# Fitting a nanobody to a surface of rings and charges

The site on this DSBA-like thioredoxin domain-containing protein, from the Nitrospinae/Tectomicrobia group, poses a mixed chemical problem. Its helices and loops set phenylalanine rings among acidic and basic side chains, so a binder must cover greasy patches while accommodating charges that prefer water.

Target sequence: MEWLVRLQEKRSDLKVDYKAFVLEQANFGPARGEDWRAWEDQTFPSRDLPPHQAAKCAALQGETQFDKYHVALHRARHQDGKDITSELVLRDIAVEVGLDVDRWEEDMKSGATIPLIAQEHEEAAGQGIFGVPTLDFGEGKPVFVKLEEGDWESEGDEQGLLDAVRATSAERPWLLELKTPESAKLSSASSKKYEKYGMKAR

Starting nanobody: EVQLVESGGGLVQPGGSLTLSCAASGSTSSIRDMAWYRQAPGKKRELVAGILDGDATFYMDSVKGRFTISRDNAKNSVYLQMNSLRAEDTAVYYCAAAGEYDPEDFYWGQGTLVTVSS

In silico complex, binder last:
Amino acid sequence: MEWLVRLQEKRSDLKVDYKAFVLEQANFGPARGEDWRAWEDQTFPSRDLPPHQAAKCAALQGETQFDKYHVALHRARHQDGKDITSELVLRDIAVEVGLDVDRWEEDMKSGATIPLIAQEHEEAAGQGIFGVPTLDFGEGKPVFVKLEEGDWESEGDEQGLLDAVRATSAERPWLLELKTPESAKLSSASSKKYEKYGMKAR
Amino acid sequence: EVQLVESGGGLVQPGGSLTLSCAASGSTSSIRDMAWYRQAPGKKRELVAGILDGDATFYMDSVKGRFTISRDNAKNSVYLQMNSLRAEDTAVYYCAAAGEYDPEDFYWGQGTLVTVSS
């Protein structure tokens, strides 16, 4: 959600309440059984949970600490290309934003925030939320927004995007779906997804 | 928009080994995780093993220690090395791929048959 973070940096009056959603639970839960939870299975090497835990542990120290951590986490992933599932990277961010690092480490190790992550995930799933990012304006239904990766930069694009999403969702609650056509089923590949898995070791 | 093609299935004796392959093509840049599933006759499709972004792996208890999942990013392929095969491993094996953002970007191959029999 880098574009929303950039918009918040420009607009101090914009309040965003970020909620956790564990995509690994959505992807692998159906085949593992109704009672399986990624955050309860220590044999499952989750890549979604470490950054969620890190940000929520910052939130335990205050709303301002969460906001700083959240911004730094997204910058680390999207601008610096860092592995935000790495404990060292997550700890470096905690140091950078000025957290009580000893307390943050204790909360990470104890799993202090797992119950909150579980609650937020289950609440979102109960509303039919299936993917990230999903925006909820408090009116109408939540809306899933999928952007193609790439460099798009414009001072008006973030606010324009937010306005368009609000206009086609909360303001028009009878509008259930807008879709772009998908590519034909061809053997030729889009290079973006291949680059994530094959060429850039991300 | 993603196509997955499995290969490497066949007939093998108990205790034998096979290597399954799955080649991904199409719009593969949204794929984050890959996994192997299997379906025995008259049974539900079940998860076998997965490989997550960053090459972390997991295995179901029934295959842990006998099967190894790996991937070759240059070939956009995932593999399942199956050792110490047993009769209960007889199934159609399916490759699956999951996207980063949307569980509806969950793709299946057509399957490859593995038969473990004397």
């Amino acid at each position: 959600m880098e574009w929303l973070v950039r918009l918040q940096e420009k607009r101090s009056d914009l309040k965003v309440d970020y909620k956790a959603f564990v995509l690994e639970q959505a992807n692998f839960g159906p085949a593992r059984g109704e009672d399986w939870r990624a955050w309860e299975d220590q044999t499952f090497p989750s890549r979604d949970l470490p950054p969620h835990q890190a940000a929520k542990c910052a939130a335990l120290q205050g709303e301002t600490q969460f906001d700083k951590y959240h911004v730094a986490l997204h910058r680390a992933r999207h601008q610096d290309g860092k592995d935000i599932t790495s404990e060292l990277v997550l700890r470096d961010i905690a140091v950078e934003v000025g957290l009580d690092v000893d307390r943050w480490e204790e909360d990470m190790k104890s799993g202090a925030t797992i119950p909150l992550i579980a609650q937020e995930h289950e609440e979102a799933a109960g509303q039919g939320i299936f993917g990230v990012p999903t925006l909820d304006f408090g009116e109408g239904k939540p809306v899933f927004v999928k952007l193609e990766e790439g460099d798009w930069e414009s001072e008006g694009d973030e606010q324009g995007l937010l306005d368009a999403v609000r206009a086609t969702s909360a303001e028009r609650p009878w509008l259930l779906e807008l879709k772009t056509p998908e590519s034909a089923k061809l053997s030729s590949a889009s290079s973006k997804k291949y680059e994530k898995y094959g060429m850039k070791a991300r | 928009e993603v196509q997955l093609v499995e290969s490497g299935g066949g007939l093998v004796q108990p205790g034998g080994s096979l290597t399954l392959s799955c080649a991904a093509s199409g719009s593969t840049s949204s794929i984050r995780d890959m996994a192997w599933y299997r379906q025995a006759p008259g049974k539900k499709r079940e998860l076998v093993a997965g490989i997550l972004d960053g090459d972390a792996t997991f295995y179901m208890d029934s295959v842990k220690g006998r099967f190894t999942i790996s991937r070759d990013n240059a070939k956009n392929s995932v593999y399942l090395q199956m050792n110490s095969l047993r009769a209960e491993d007889t199934a159609v094996y399916y490759c699956a791929a999951a996207g980063e953002y949307d569980p509806e970007d969950f793709y299946w191959g057509q399957g490859t048959l593995v038969t473990v029999s004397s």

All structures and binding effects here are computed, and none has been tested experimentally. Numbering is sequential along each chain, and residues belong to the nanobody unless labelled as the target's. Each round modifies the incumbent, the best design so far, within its binding loops, CDR1 to CDR3.

## The loops around target Phe28 and Arg47

Round 1 tries Asp33Gly in CDR1, where the aspartate rests against target Phe28. In the models, this appears to compromise binding severely. No reliable binding geometry emerges, perhaps because glycine removes packing and loosens the loop.

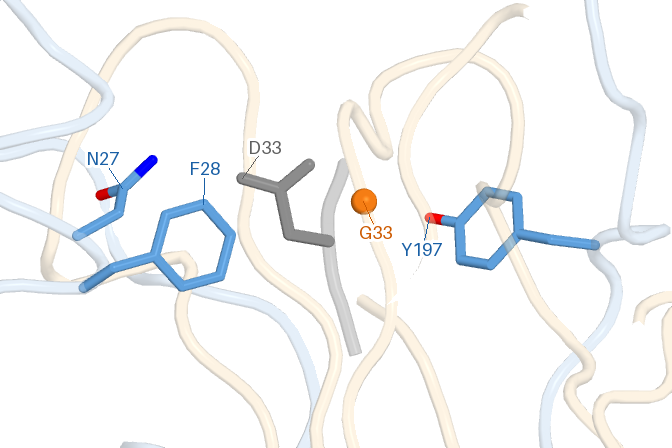
Asp33Gly near target Asn27, Phe28 and Tyr197, with the old side chain gray, the new orange and target residues blue. These views use one predicted model apiece and draw its polar contacts as dashes; the text counts only contacts that most of the models share.

Round 2 puts a ring beside the same target Phe28 with Asp33Phe. So edited, the nanobody is predicted to bind far less strongly. With glycine and phenylalanine both disfavored, aspartate's modest size or polarity may matter.

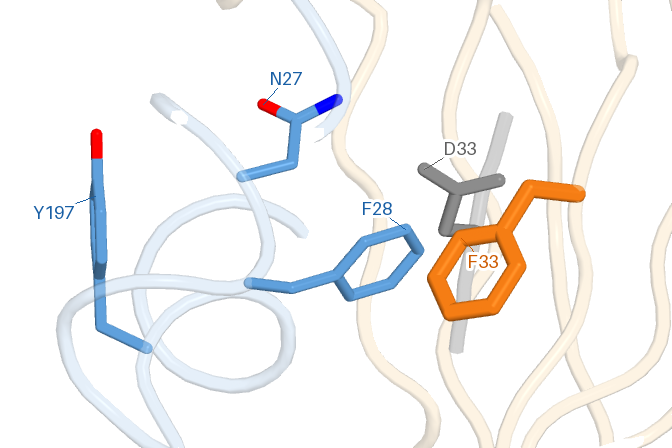
Asp33Phe near target Asn27, Phe28 and Tyr197.

Round 3 makes Phe58Gln in CDR2, replacing a ring that touches target Phe28, Arg32, Phe44 and Pro45. The substitution greatly weakens predicted binding. A flexible, polar amide is probably a poor match for this largely nonpolar cluster.

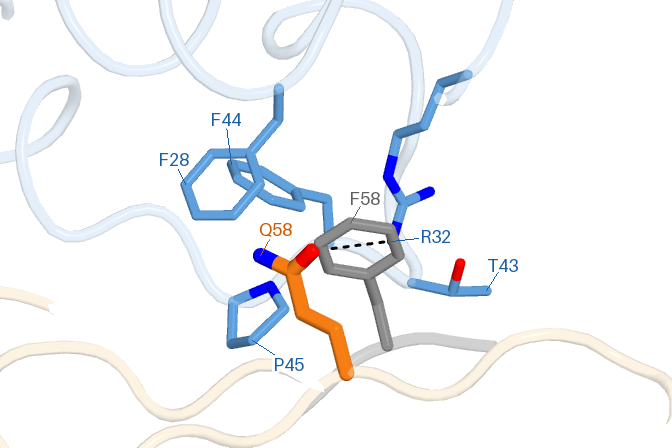
Phe58Gln among target Phe28, Arg32, Phe44 and Pro45.

Round 4 combines Arg32Trp and Asp53Glu. Arg32 in CDR1 forms salt bridges with target Glu24 and Asp48, while Asp53 in CDR2 has a backbone hydrogen bond with target Arg47. Should the binder carry both, its affinity is expected to fall. Lost charge pairing is a plausible cause, though neither change is isolated.

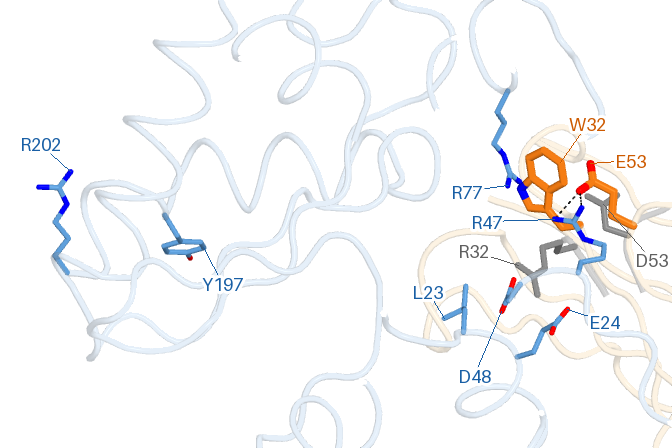
Arg32Trp and Asp53Glu near target Glu24, Arg47 and Asp48.

Round 5 tries Gly54Ser at a CDR2 position that only grazes target Arg47. Under this substitution, the modelled interface becomes much weaker. So faint a contact does not explain the result; the loop may need a backbone shape that glycine adopts more easily.

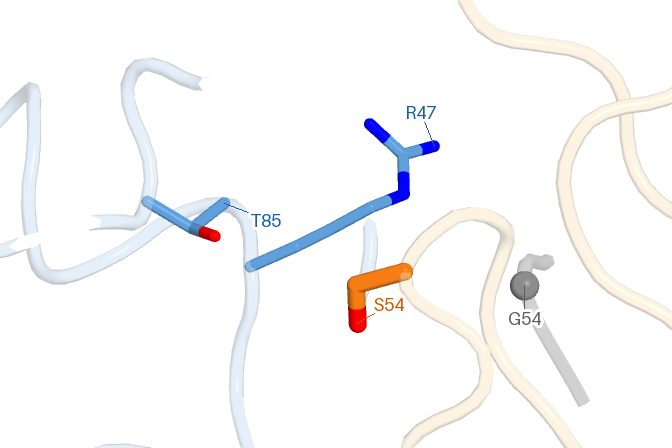
Gly54Ser near target Arg47 and Thr85.

Round 6 pairs Phe58Glu, in the cluster around target Phe28, with Pro103Glu in CDR3, where proline meets target Leu23 and Phe130. Put simply, the pair is predicted to make the binder stick far less tightly. Both put charge against nonpolar surface, which is likely costly.

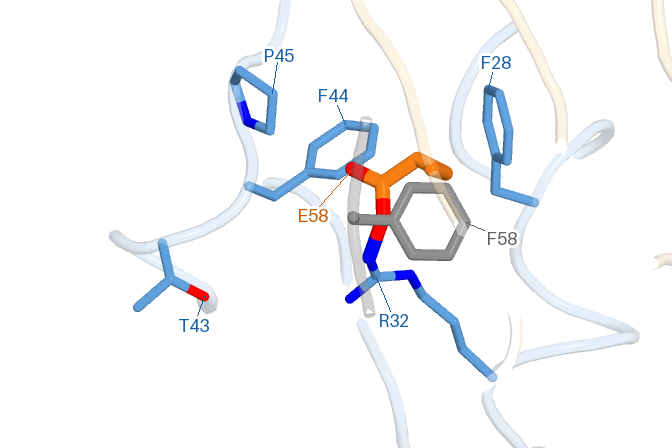
Phe58Glu among target Phe28, Arg32, Phe44 and Pro45.

## CDR1 and the rim of the interface

Round 7 combines Ser29Glu, at a CDR1 position without lasting target contact, and Arg32Phe, at the partner of target Glu24 and Asp48. By the computed estimate, the pair appears to compromise binding. As in round 4, a ring cannot replace the salt bridges, although the companion substitution may also contribute.

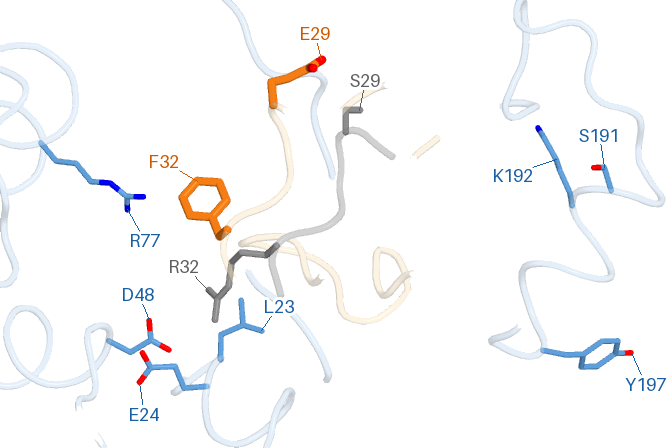
Ser29Glu and Arg32Phe, with target residues including Glu24, Asp48 and Lys192.

Round 8, still working from the starting design, makes Ser30Thr in CDR1 and Glu104Leu in CDR3. Neither original residue touches the target consistently. With these edits, the nanobody is predicted to bind more strongly, and it becomes the incumbent.

Leu104 now lies against target Phe130, while Thr30 still has no regular partner. The nanobody also shifts, and Glu100 no longer sits near the like charge of target Glu149. The new hydrophobic contact is an attractive explanation, but the two substitutions are not tested separately.

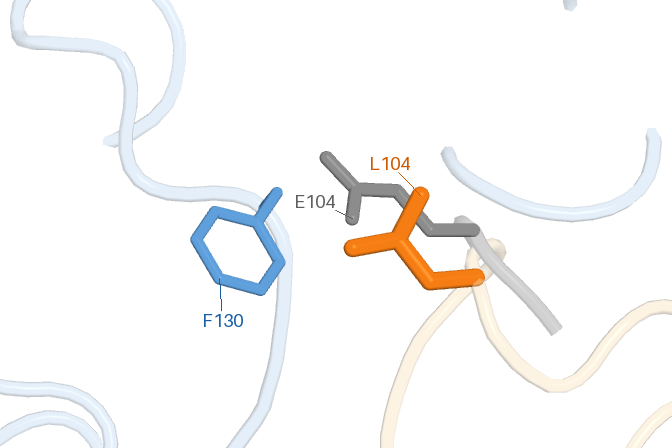
Glu104Leu beside target Phe130.

## Contacts near target Pro45 and Val132

Round 9 tries Leu52Phe in CDR2, where leucine nestles against target Phe28, Pro45 and Arg47. The substitution sharply weakens modelled binding. No dependable placement is found, suggesting that the broader, rigid ring does not fit.

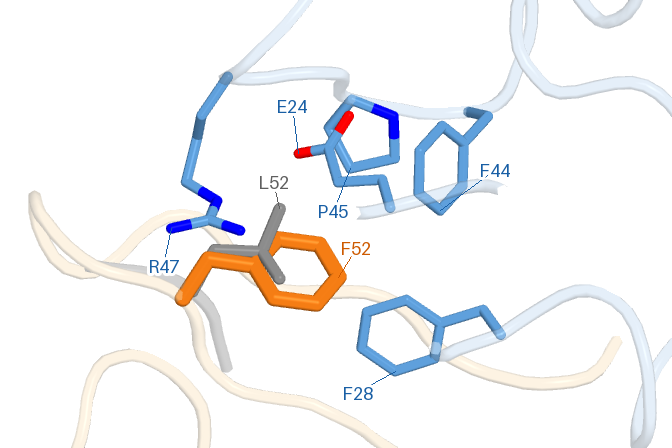
Leu52Phe among target Phe28, Phe44, Pro45 and Arg47.

Round 10 shortens that leucine with Leu52Val and adds Ala56Met at a nearby CDR2 residue touching target Pro45. Should the binder carry this pair, its computed affinity drops steeply. Valine may leave a gap, methionine may crowd the target, or both.

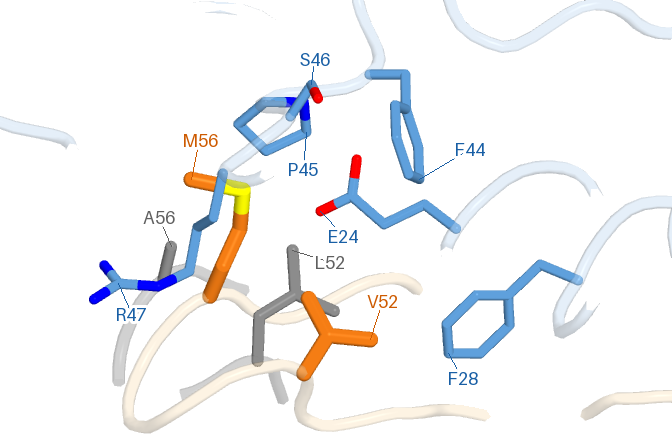
Leu52Val and Ala56Met near target Phe28, Pro45 and Arg47.

Round 11 joins Asp33Tyr, beside target Phe28, with Tyr101Val in CDR3. Tyr101 leans on target Lys146 and shares a main-chain hydrogen bond with target Val132. Under these substitutions, the predicted interface becomes much weaker. Round 2 already disfavored a ring at position 33, so valine's part is uncertain.

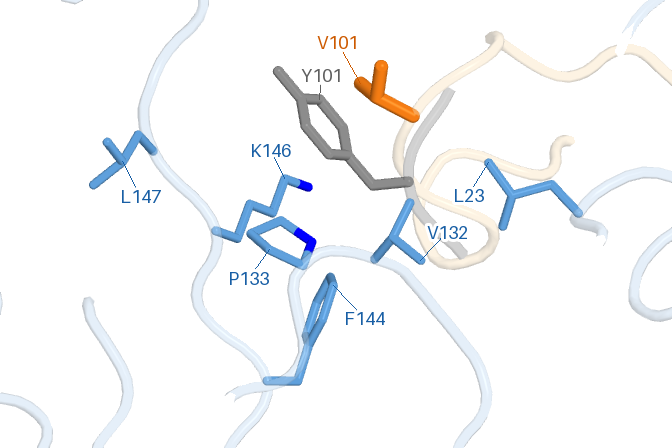
Tyr101Val near target Val132, Phe144 and Lys146.

Round 12 makes Ala56Trp alone, replacing the methyl group next to target Pro45. In short, the binder is expected to stick much less tightly. There is probably too little room for tryptophan, which would also fit the methionine result.

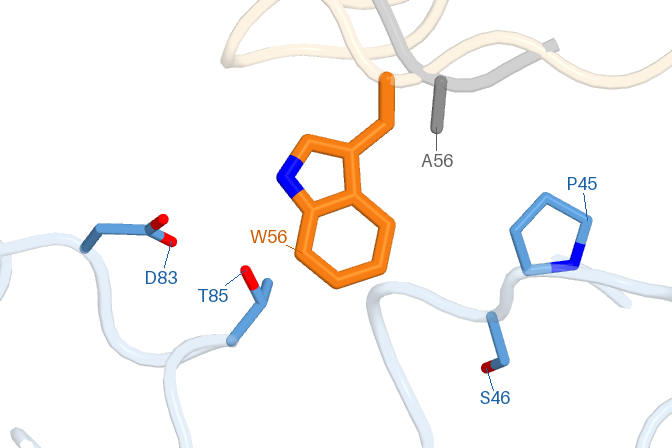
Ala56Trp near target Pro45, Ser46, Asp83 and Thr85.

Round 13 tries Phe58Met at the ring contacting target Phe28, Arg32, Phe44 and Pro45. In the predictions, this appears to compromise binding badly. Methionine is nonpolar yet fares poorly like glutamine, suggesting that the ring's flat shape matters as well as its greasiness.

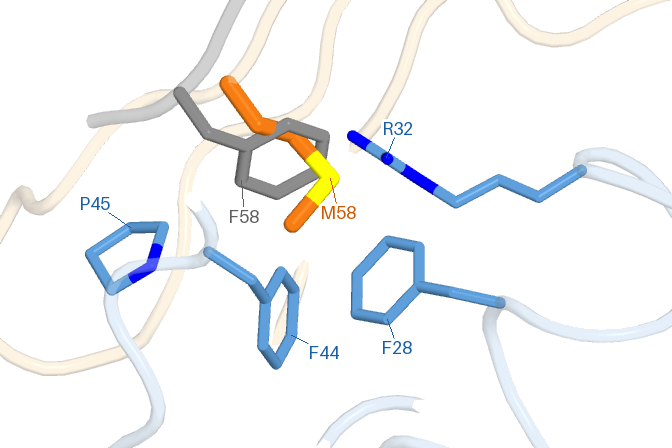
Phe58Met among target Phe28, Arg32, Phe44 and Pro45.

## CDR3 between target Leu23 and Phe130

Round 14 introduces Gly99Pro where CDR3 lightly brushes target Leu23 and Asn27. Edited this way, the nanobody is predicted to bind about as strongly, so the incumbent keeps glycine. Pro99 makes no persistent contact, and although Arg32 regains a salt bridge with target Glu24, there is no clear net benefit.

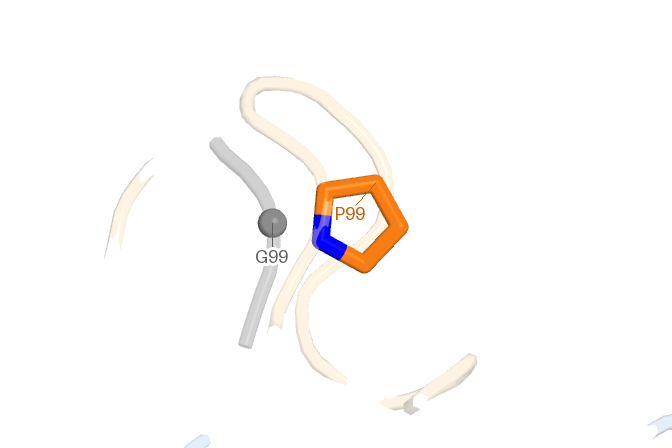
Gly99Pro, with no target residue close enough to draw.

Round 15 combines Arg32Tyr and Pro103Thr. In the incumbent, Arg32 pairs with target Asp48 and Pro103 rests on target Ala26. Together, the substitutions greatly weaken computed binding. Losing the arginine's charge is again a suspect, and threonine's hydroxyl may be unwelcome against nonpolar surface.

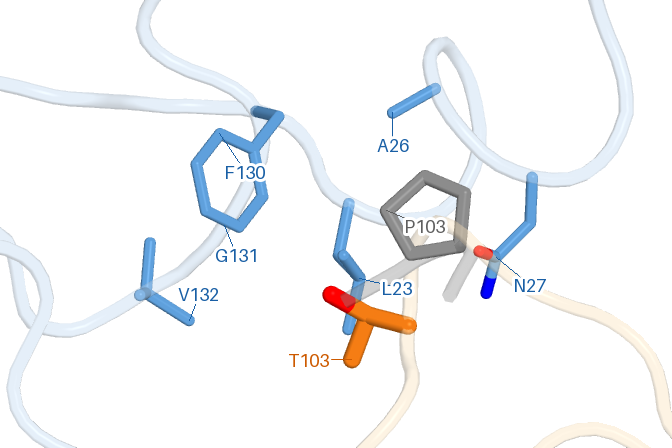
Pro103Thr laid onto the incumbent's pose, near target Leu23, Ala26 and Phe130.

Round 16 changes only the proline beside target Ala26, with Pro103Val. Should the binder carry valine here, its affinity is predicted to rise, and this design becomes the incumbent.

Val103 keeps the contact with target Ala26 and adds both packing and a main-chain hydrogen bond with target Phe130. Proline lacks a backbone NH, so gaining one plausibly helps. Glutamate and threonine also have that NH, but they are polar and came with other substitutions. The gain comes despite Asp33 now lying near the like charge of target Glu24.

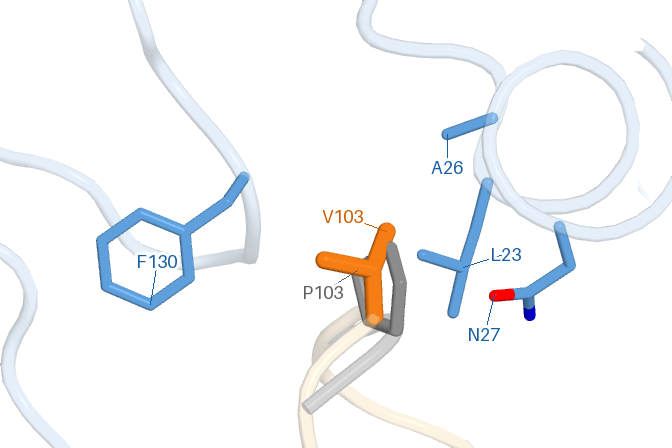
Pro103Val among target Leu23, Ala26, Asn27 and Phe130.

Round 17 makes Asp102Ser next door. The aspartate touches target Phe130 and Phe144 and forms a salt bridge with target Lys146. Under this substitution, the modelled interface becomes stronger, and serine is kept.

Ser102 retains both ring contacts but gives up the salt bridge. Stripping water from a carboxylate beside those rings may cost more than the charge pair repays, which would favor a small, neutral residue.

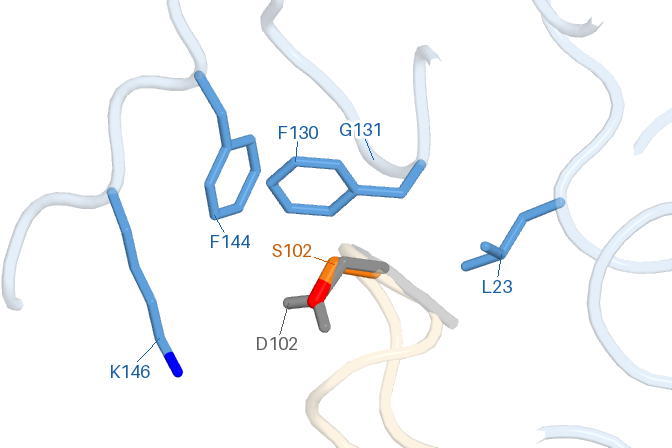
Asp102Ser near target Phe130, Phe144 and Lys146.

## The whole interface

The best design carries Ser30Thr, Asp102Ser, Pro103Val and Glu104Leu. It is predicted to bind far better than the starting nanobody, and its interface is modelled with confidence.

Final sequence: EVQLVESGGGLVQPGGSLTLSCAASGSTSTIRDMAWYRQAPGKKRELVAGILDGDATFYMDSVKGRFTISRDNAKNSVYLQMNSLRAEDTAVYYCAAAGEYSVLDFYWGQGTLVTVSS

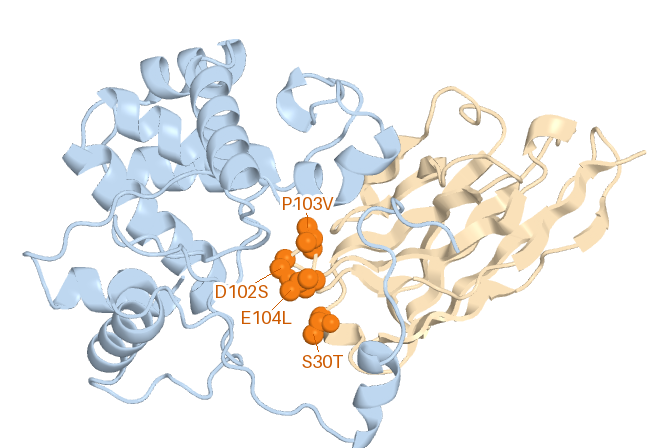
The final complex, with the target pale blue, the binder pale orange and side chains that differ from the start as orange spheres.

The predictions favor a closely fitted CDR2 against the target's Phe28, Phe44 and Pro45 patch: phenylalanine at 58, leucine at 52, a small residue at 56 and glycine at 54. Around target Phe130, they favor an uncharged stretch of CDR3, with a small side chain at 102, a nonpolar residue with a free backbone NH at 103, and probably leucine at 104.

Charge pairs flank this packing. Arg32 meets target Glu24 and Asp48, Glu100 meets target Arg77, and Asp105 meets target Lys146, while Tyr101 hydrogen-bonds to target Val132 and Glu149. None of these four is substituted alone, so their individual worth is inferred.

The models argue against extra bulk in CDR2, new charges on the nonpolar patches, and a ring in place of Arg32. They also favor Asp33 over glycine or an aromatic residue, for reasons its contacts do not settle.